# Interface swaps in a nanobody designed against a 2-oxoacid:ferredoxin oxidoreductase subunit

The starting design was a 119-residue nanobody modelled against the gamma subunit of a bacterial 2-oxoacid:ferredoxin oxidoreductase. All structures and outcomes described here were computed, and none was measured.

Target sequence: MSNRVELRFSGVGGQGAILAGAILAEAAVYFDGKYALQSPTYTAQVRGGATKVDVIISSDPIIFPQTSEINFYLAFAQRAYDRFYGGNNPGNRFFRDMTEDAIVLVDSDLVTNFNDPPHRVIKLPILQLALKELGRTVFSNVLALGIVTGITKVVSDEAIVNAVKRRAPRGTEEMNLKALNIGFNFAKKYMEQKSIDPVTV

Starting design: QVQLVESGGGLVQAGGSLRLSCAASGSIFRFLGMGWYRQAPGKQRELVATIFADGIIFYADSVKGRFTISRDNAKNTVYLQMNSLKPEDTAVYYCRHLYKIGKNYINYWGQGTQVTVSS

The predicted pose of the binder on its target:
Amino acid sequence: MSNRVELRFSGVGGQGAILAGAILAEAAVYFDGKYALQSPTYTAQVRGGATKVDVIISSDPIIFPQTSEINFYLAFAQRAYDRFYGGNNPGNRFFRDMTEDAIVLVDSDLVTNFNDPPHRVIKLPILQLALKELGRTVFSNVLALGIVTGITKVVSDEAIVNAVKRRAPRGTEEMNLKALNIGFNFAKKYMEQKSIDPVTV
Amino acid sequence: QVQLVESGGGLVQAGGSLRLSCAASGSIFRFLGMGWYRQAPGKQRELVATIFADGIIFYADSVKGRFTISRDNAKNTVYLQMNSLKPEDTAVYYCRHLYKIGKNYINYWGQGTQVTVSS
């Protein structure tokens, strides 16, 4: 399965994880001419239930439409991290769906218990950073998209910019683009310090 | 299932105009958009213009103000009016239709039509 990248975004209701997955898939398909799919999962039983979206992006048609080798995982909340990745204890882990070199990104204020993960975990106070730099936490999902795309390069910078513009509510385009750019800058600094080649699709 | 046929390419002098069309055949689930990409020799394929099902249009910066994308829903056809053509517009132009079936985004590509702009 050459040039296939699998991503998982997760959180609780209102954090925009599923919307972030949709924007990423649209960037790939609408603007980079790639193939994609997205697979949301909801826990609808209680207010603030855990949600996730799986996104597959490929330069080739997608034959196997289910994630099995996730390259990048984003968690906005402890409950989502526990449910979709780390589990509640060592005997109940979900790490099997991840590649060995997968990268995990978490909100460091909202995910504090990791259950000894075998993957690299990037910890950043994403919601707090969005509040401080942009005045509102609603921009945190777009900020995270800037980090994800800046590290993985799964879509071009132009593609994710255009996808965010297409989705931005009237009057919010400038702030959404600023959020994306903050994420790009973090990713650039991270990659320079680690000397990690971007994932190419 | 869906087949796309591009037409309207050819040789034109700089400053001239061409109109590309792309007719689709076959049945369609959820339509999301249609557009044009181009690929010059030795370069990667690049987006030229897209018109989405909700009516939003995007153009590449290199063609803004010179190219106009439009659609005829009754004929399932997308058009690209190319004005003020430059030699750097020379490429094979590909039509693309985009659909969604469940969780999958489904791309259909045409075979391409050559546009050559001489100086």

Numbering runs sequentially along each chain, without an antibody scheme. The binder's CDR3 lay along the target strand spanning Y35 to S39, while CDR2 faced helical target residues Y30, F31, N162 and R166. Binder L32 rested on Y30, and framework residues Y37, L47 and W109 met the target around F31 and G33. Each candidate was made from, and compared with, the working design, the best up to that point.

## CDR3 along the target strand

The first swap was K103N. The binder's lysine had paired backbone to backbone with target Q38, packed against Q38 and S39, and hydrogen-bonded to S39. Set against the start, the candidate was predicted to bind better, and it became the working design. Asparagine kept the Q38 contacts but lost S39. A shorter, uncharged side chain may have been easier to accommodate, although the contacts did not explain the gain.

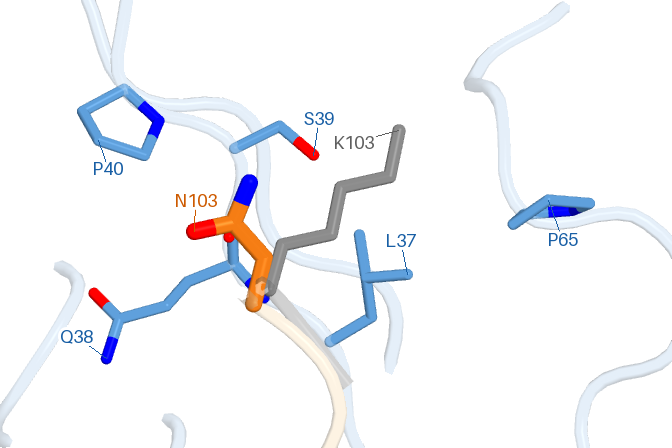
K103N beside target L37, Q38 and S39, with the old side chain gray, the new one orange and target residues blue. Here and below, any dashes link polar atoms that lie close in one sampled model; the text follows the consensus of the predictions, so the two can differ.

N103S and Y105L were tested together. Both original residues had hydrogen-bonded to target Q38, and Y105 had also packed on V29 and paired with the A36 backbone. The complex was predicted to be much looser, and neither swap was kept. Serine merely packed on Q38, while leucine lay against target A25, E26, V29 and Y30. Lost strand pairing probably mattered, but the swaps could not be judged separately.

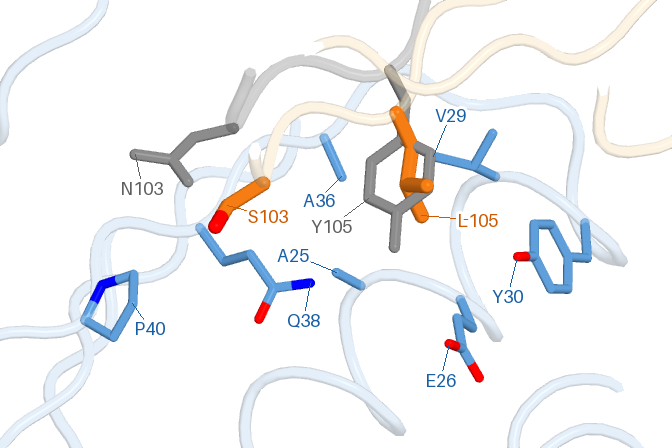
Y105L and N103S near target V29, Y30, A36 and Q38.

## CDR2 against the target helices

F52Y added a hydroxyl to a CDR2 ring that had packed against target Y30, F31 and R166. Following this swap, the binder was expected to bind far less tightly, and F52 stayed. Tyrosine touched the same residues, so the contacts offered no explanation. The hydroxyl may have been crowded or lacked a polar partner.

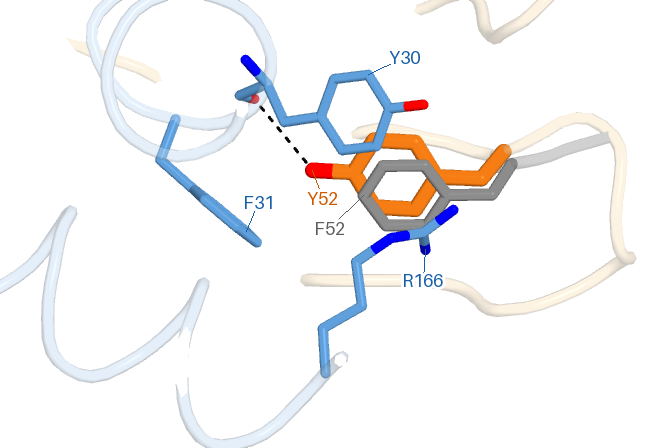
F52Y among target Y30, F31 and R166.

F58L replaced another CDR2 ring, which had rested on target F31 and N162. The candidate showed greatly reduced predicted binding and was dropped. Leucine touched only F31, suggesting that hydrophobicity was insufficient without the ring's reach.

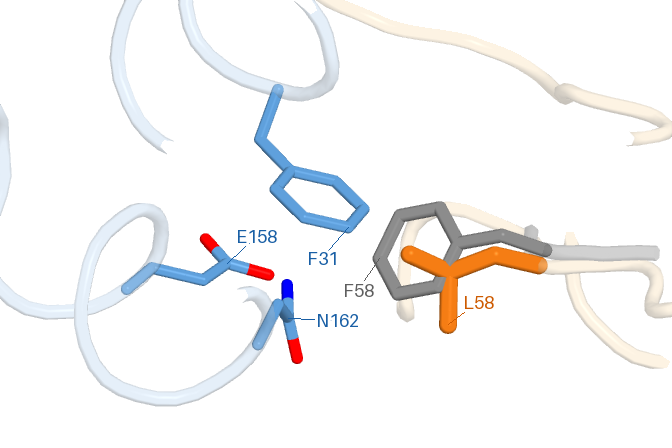
F58L near target F31, E158 and N162.

F58E put an acid in place of the same ring, again at F31 and N162. As a result, computed affinity fell steeply, and the working design stood. Glutamate also missed N162, and its charge probably sat poorly beside the nonpolar F31 and the acidic target E158.

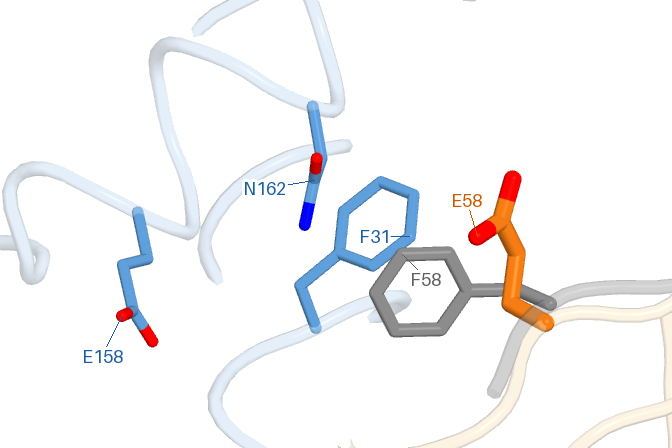
F58E facing target F31, E158 and N162.

## The strand and helix contacts of both loops

Y105H altered the CDR3 tyrosine that had packed on target V29 and A36 and hydrogen-bonded to A36 and Q38. It appeared to impair modelled binding severely and was discarded. Histidine retained only V29, and binder N103 lost its backbone bond to Q38, though binder Y37 gained contact with F31. The smaller, more polar ring seemed unable to hold the loop against the strand.

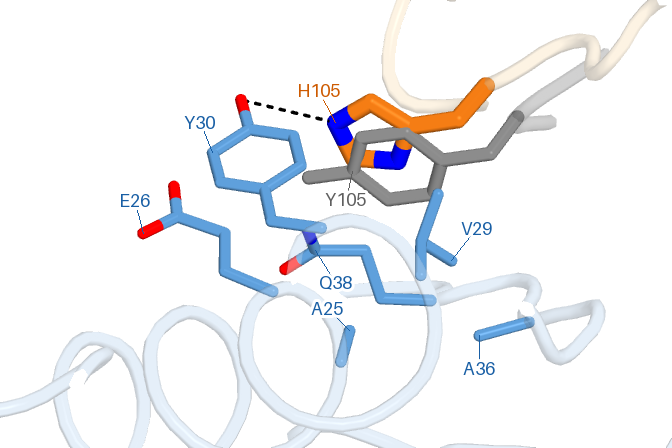
Y105H near target V29, A36 and Q38.

The next candidate combined F58Y and N104L. Binder F58 had touched target F31 and N162, and N104 had packed on L37. Against the working design, its predicted binding was superior, and both swaps were carried forward. Tyrosine preserved the ring contacts and added hydrogen bonds to target E158 and N162, while leucine spanned the nonpolar target residues L37 and I62. Binder N103 also reached L37 and S39, whereas Y105 lost its bond to Q38. Either swap, or both, could have supplied the gain.

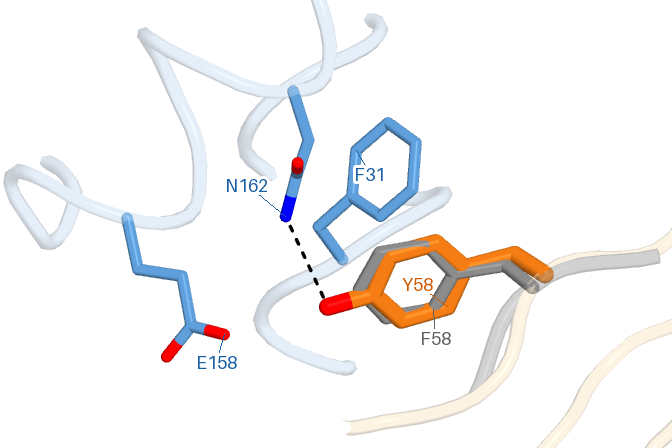
F58Y beside target F31, E158 and N162.

F52L removed the ring lying against target Y30, F31 and R166. The modelled complex was about as tight as before, so the working design retained F52. Leucine kept Y30 and R166 but not F31, and binder Y58 lost its bonds to E158 and N162. Taken with F52Y, this suggested that nonpolar character mattered more here than aromaticity.

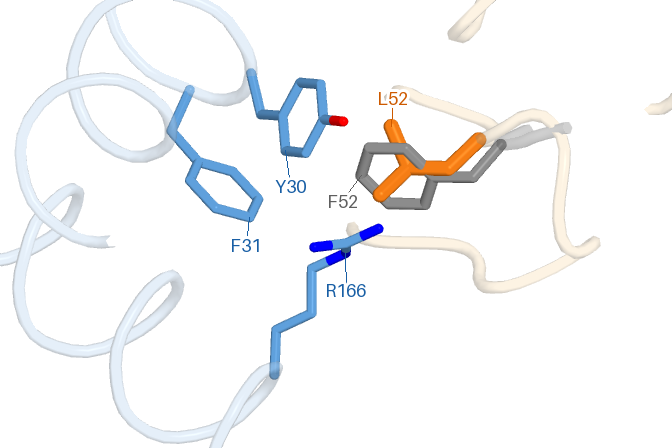
F52L among target Y30, F31 and R166.

Y105M put a flexible chain where tyrosine had packed on target V29 and A36 and paired with the A36 backbone. The binder was then expected to bind much less tightly, and Y105 remained. Methionine preserved the pairing and lay against A25, E26, V29 and Y30, and binder R96 gained a bond to the Y30 backbone. However, binder L98, N103 and W109 lost interactions with V29, S39 and Y35, respectively. As with leucine and histidine, the disturbance reached other residues, suggesting that tyrosine helped organize the loop.

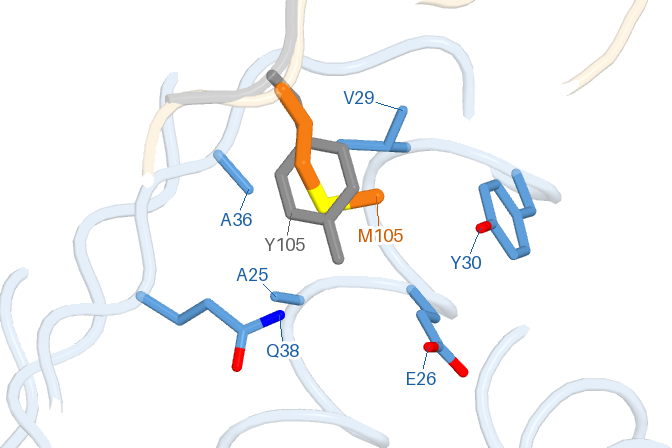
Y105M near target A25, E26, V29, Y30 and A36.

## Around target V29, Y30 and R166

R96I replaced an arginine at the base of CDR3 that had hydrogen-bonded to the target V29 backbone. The candidate showed improved predicted binding and became the working design. Isoleucine made no persistent target contact, so new packing did not account for the result. It may have spared the cost of partly burying a charge, or steadied the binder's own strand with its branched side chain.

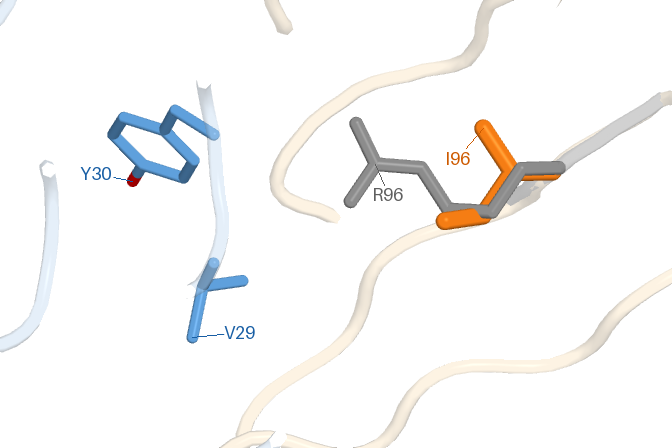
R96I near target V29 and Y30.

L98A shortened a CDR3 side chain that had packed on target V29 and Y30. Computed affinity dropped sharply, and the swap was not adopted. Alanine only grazed V29, probably leaving a hydrophobic patch uncovered, which a new backbone bond from binder N107 to target Y35 did not offset.

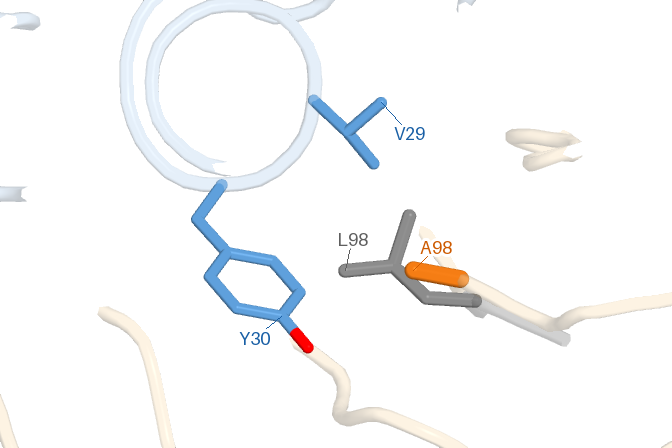
L98A beside target V29 and Y30.

D54I changed a CDR2 aspartate that had formed a salt bridge with target R166 in the starting model but only brushed it in the working design. The swap appeared to weaken predicted binding greatly, and D54 was retained. The candidate could not be placed reliably on the target, leaving its contacts unknown. Aspartate may have offered favorable charge near R166 or supported the CDR2 turn.

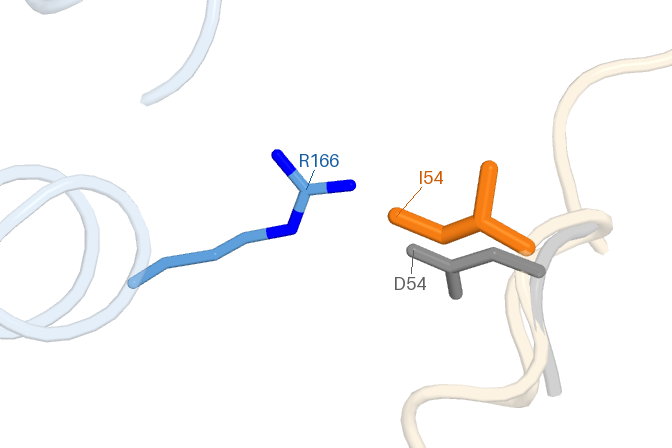
D54I near target R166, with the variant laid onto the earlier design's pose.

## The flanks of the target strand

L98S was paired with L104P. Binder L98 had covered target V29 and Y30, and L104 had covered L37 and I62. Predicted binding was far inferior to that of the working design, which was kept. Serine scarcely reached V29, and proline touched only L37. Binder Y37, Y105 and N107 gained hydrogen bonds, but N107 and W109 lost their hold on target Y35. Reduced nonpolar packing was a plausible cause, as with L98A, though neither swap was isolated.

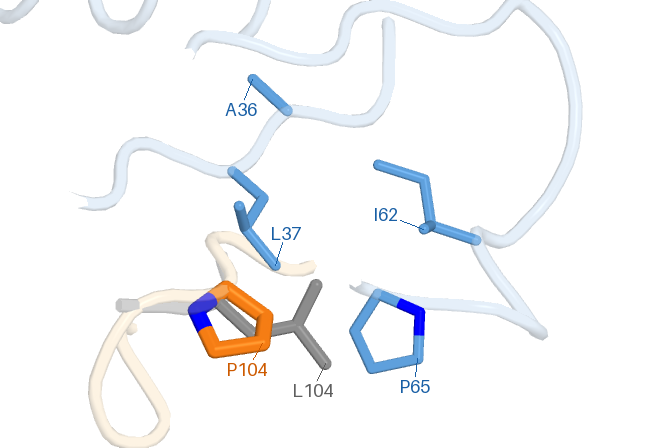
L104P near target A36, L37, I62 and P65.

L104E placed a charge where leucine had bridged target L37 and I62. The resulting complex was predicted to be much looser, so L104 stayed. Glutamate kept only L37, while binder L98 and N103 lost packing on V29 and S39, respectively. A carboxylate was probably ill suited to this nonpolar surface.

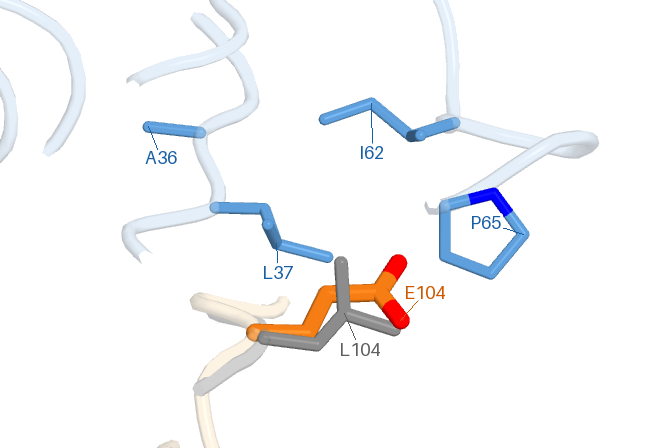
L104E beside target L37, I62 and P65.

Y58L was combined with N107E. Binder Y58 had packed on target F31 and N162 and hydrogen-bonded to N162, while N107 had bonded to the K34 backbone and rested on Y35. With these swaps, binding was expected to be far weaker, and both were set aside. Leucine again reached only F31, and glutamate packed on V29 and Y35 without the K34 bond. Glutamate lacks asparagine's amide donor, but the earlier F58L result suggested that leucine alone could explain the decline.

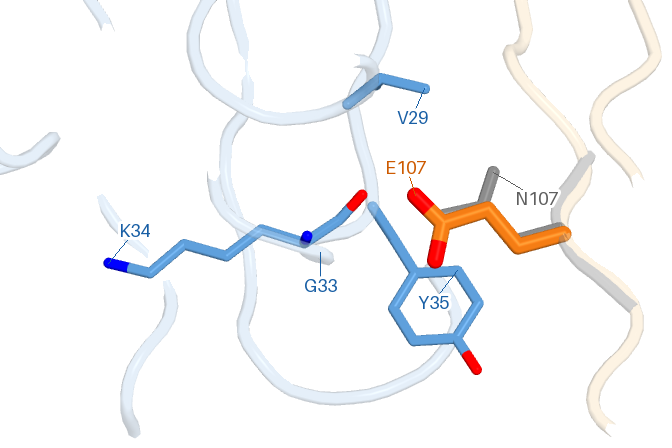
N107E near target V29, G33, K34 and Y35.

## What the target favors

The best design overall carried F58Y, R96I, K103N and N104L. Its interface was modelled with confidence, and it was predicted to bind far better than the start.

Final design: QVQLVESGGGLVQAGGSLRLSCAASGSIFRFLGMGWYRQAPGKQRELVATIFADGIIYYADSVKGRFTISRDNAKNTVYLQMNSLKPEDTAVYYCIHLYKIGNLYINYWGQGTQVTVSS

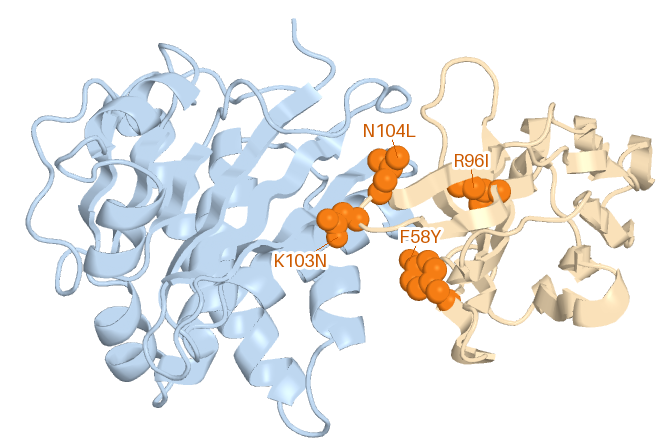
The final complex, with the target pale blue, the binder pale orange and side chains differing from the start as orange spheres.

The predictions favored a CDR3 paired with the target backbone at A36 and Q38, with asparagine at binder position 103 and tyrosine at 105. Leucines at 98 and 104 covered target V29/Y30 and L37/I62, and isoleucine was preferred to arginine at 96. In CDR2, the models favored a nonpolar residue at 52, aspartate over isoleucine at 54, and an aromatic ring at 58 reaching F31 and N162. Binder L32, Y37, L47, N107 and W109 completed the interface, although none was tested alone.

The changes to avoid, by these predictions, were tyrosine at 52, leucine at 58, acids at 58 or 104, small residues at 98, and the smaller or more flexible substitutes tried for Y105.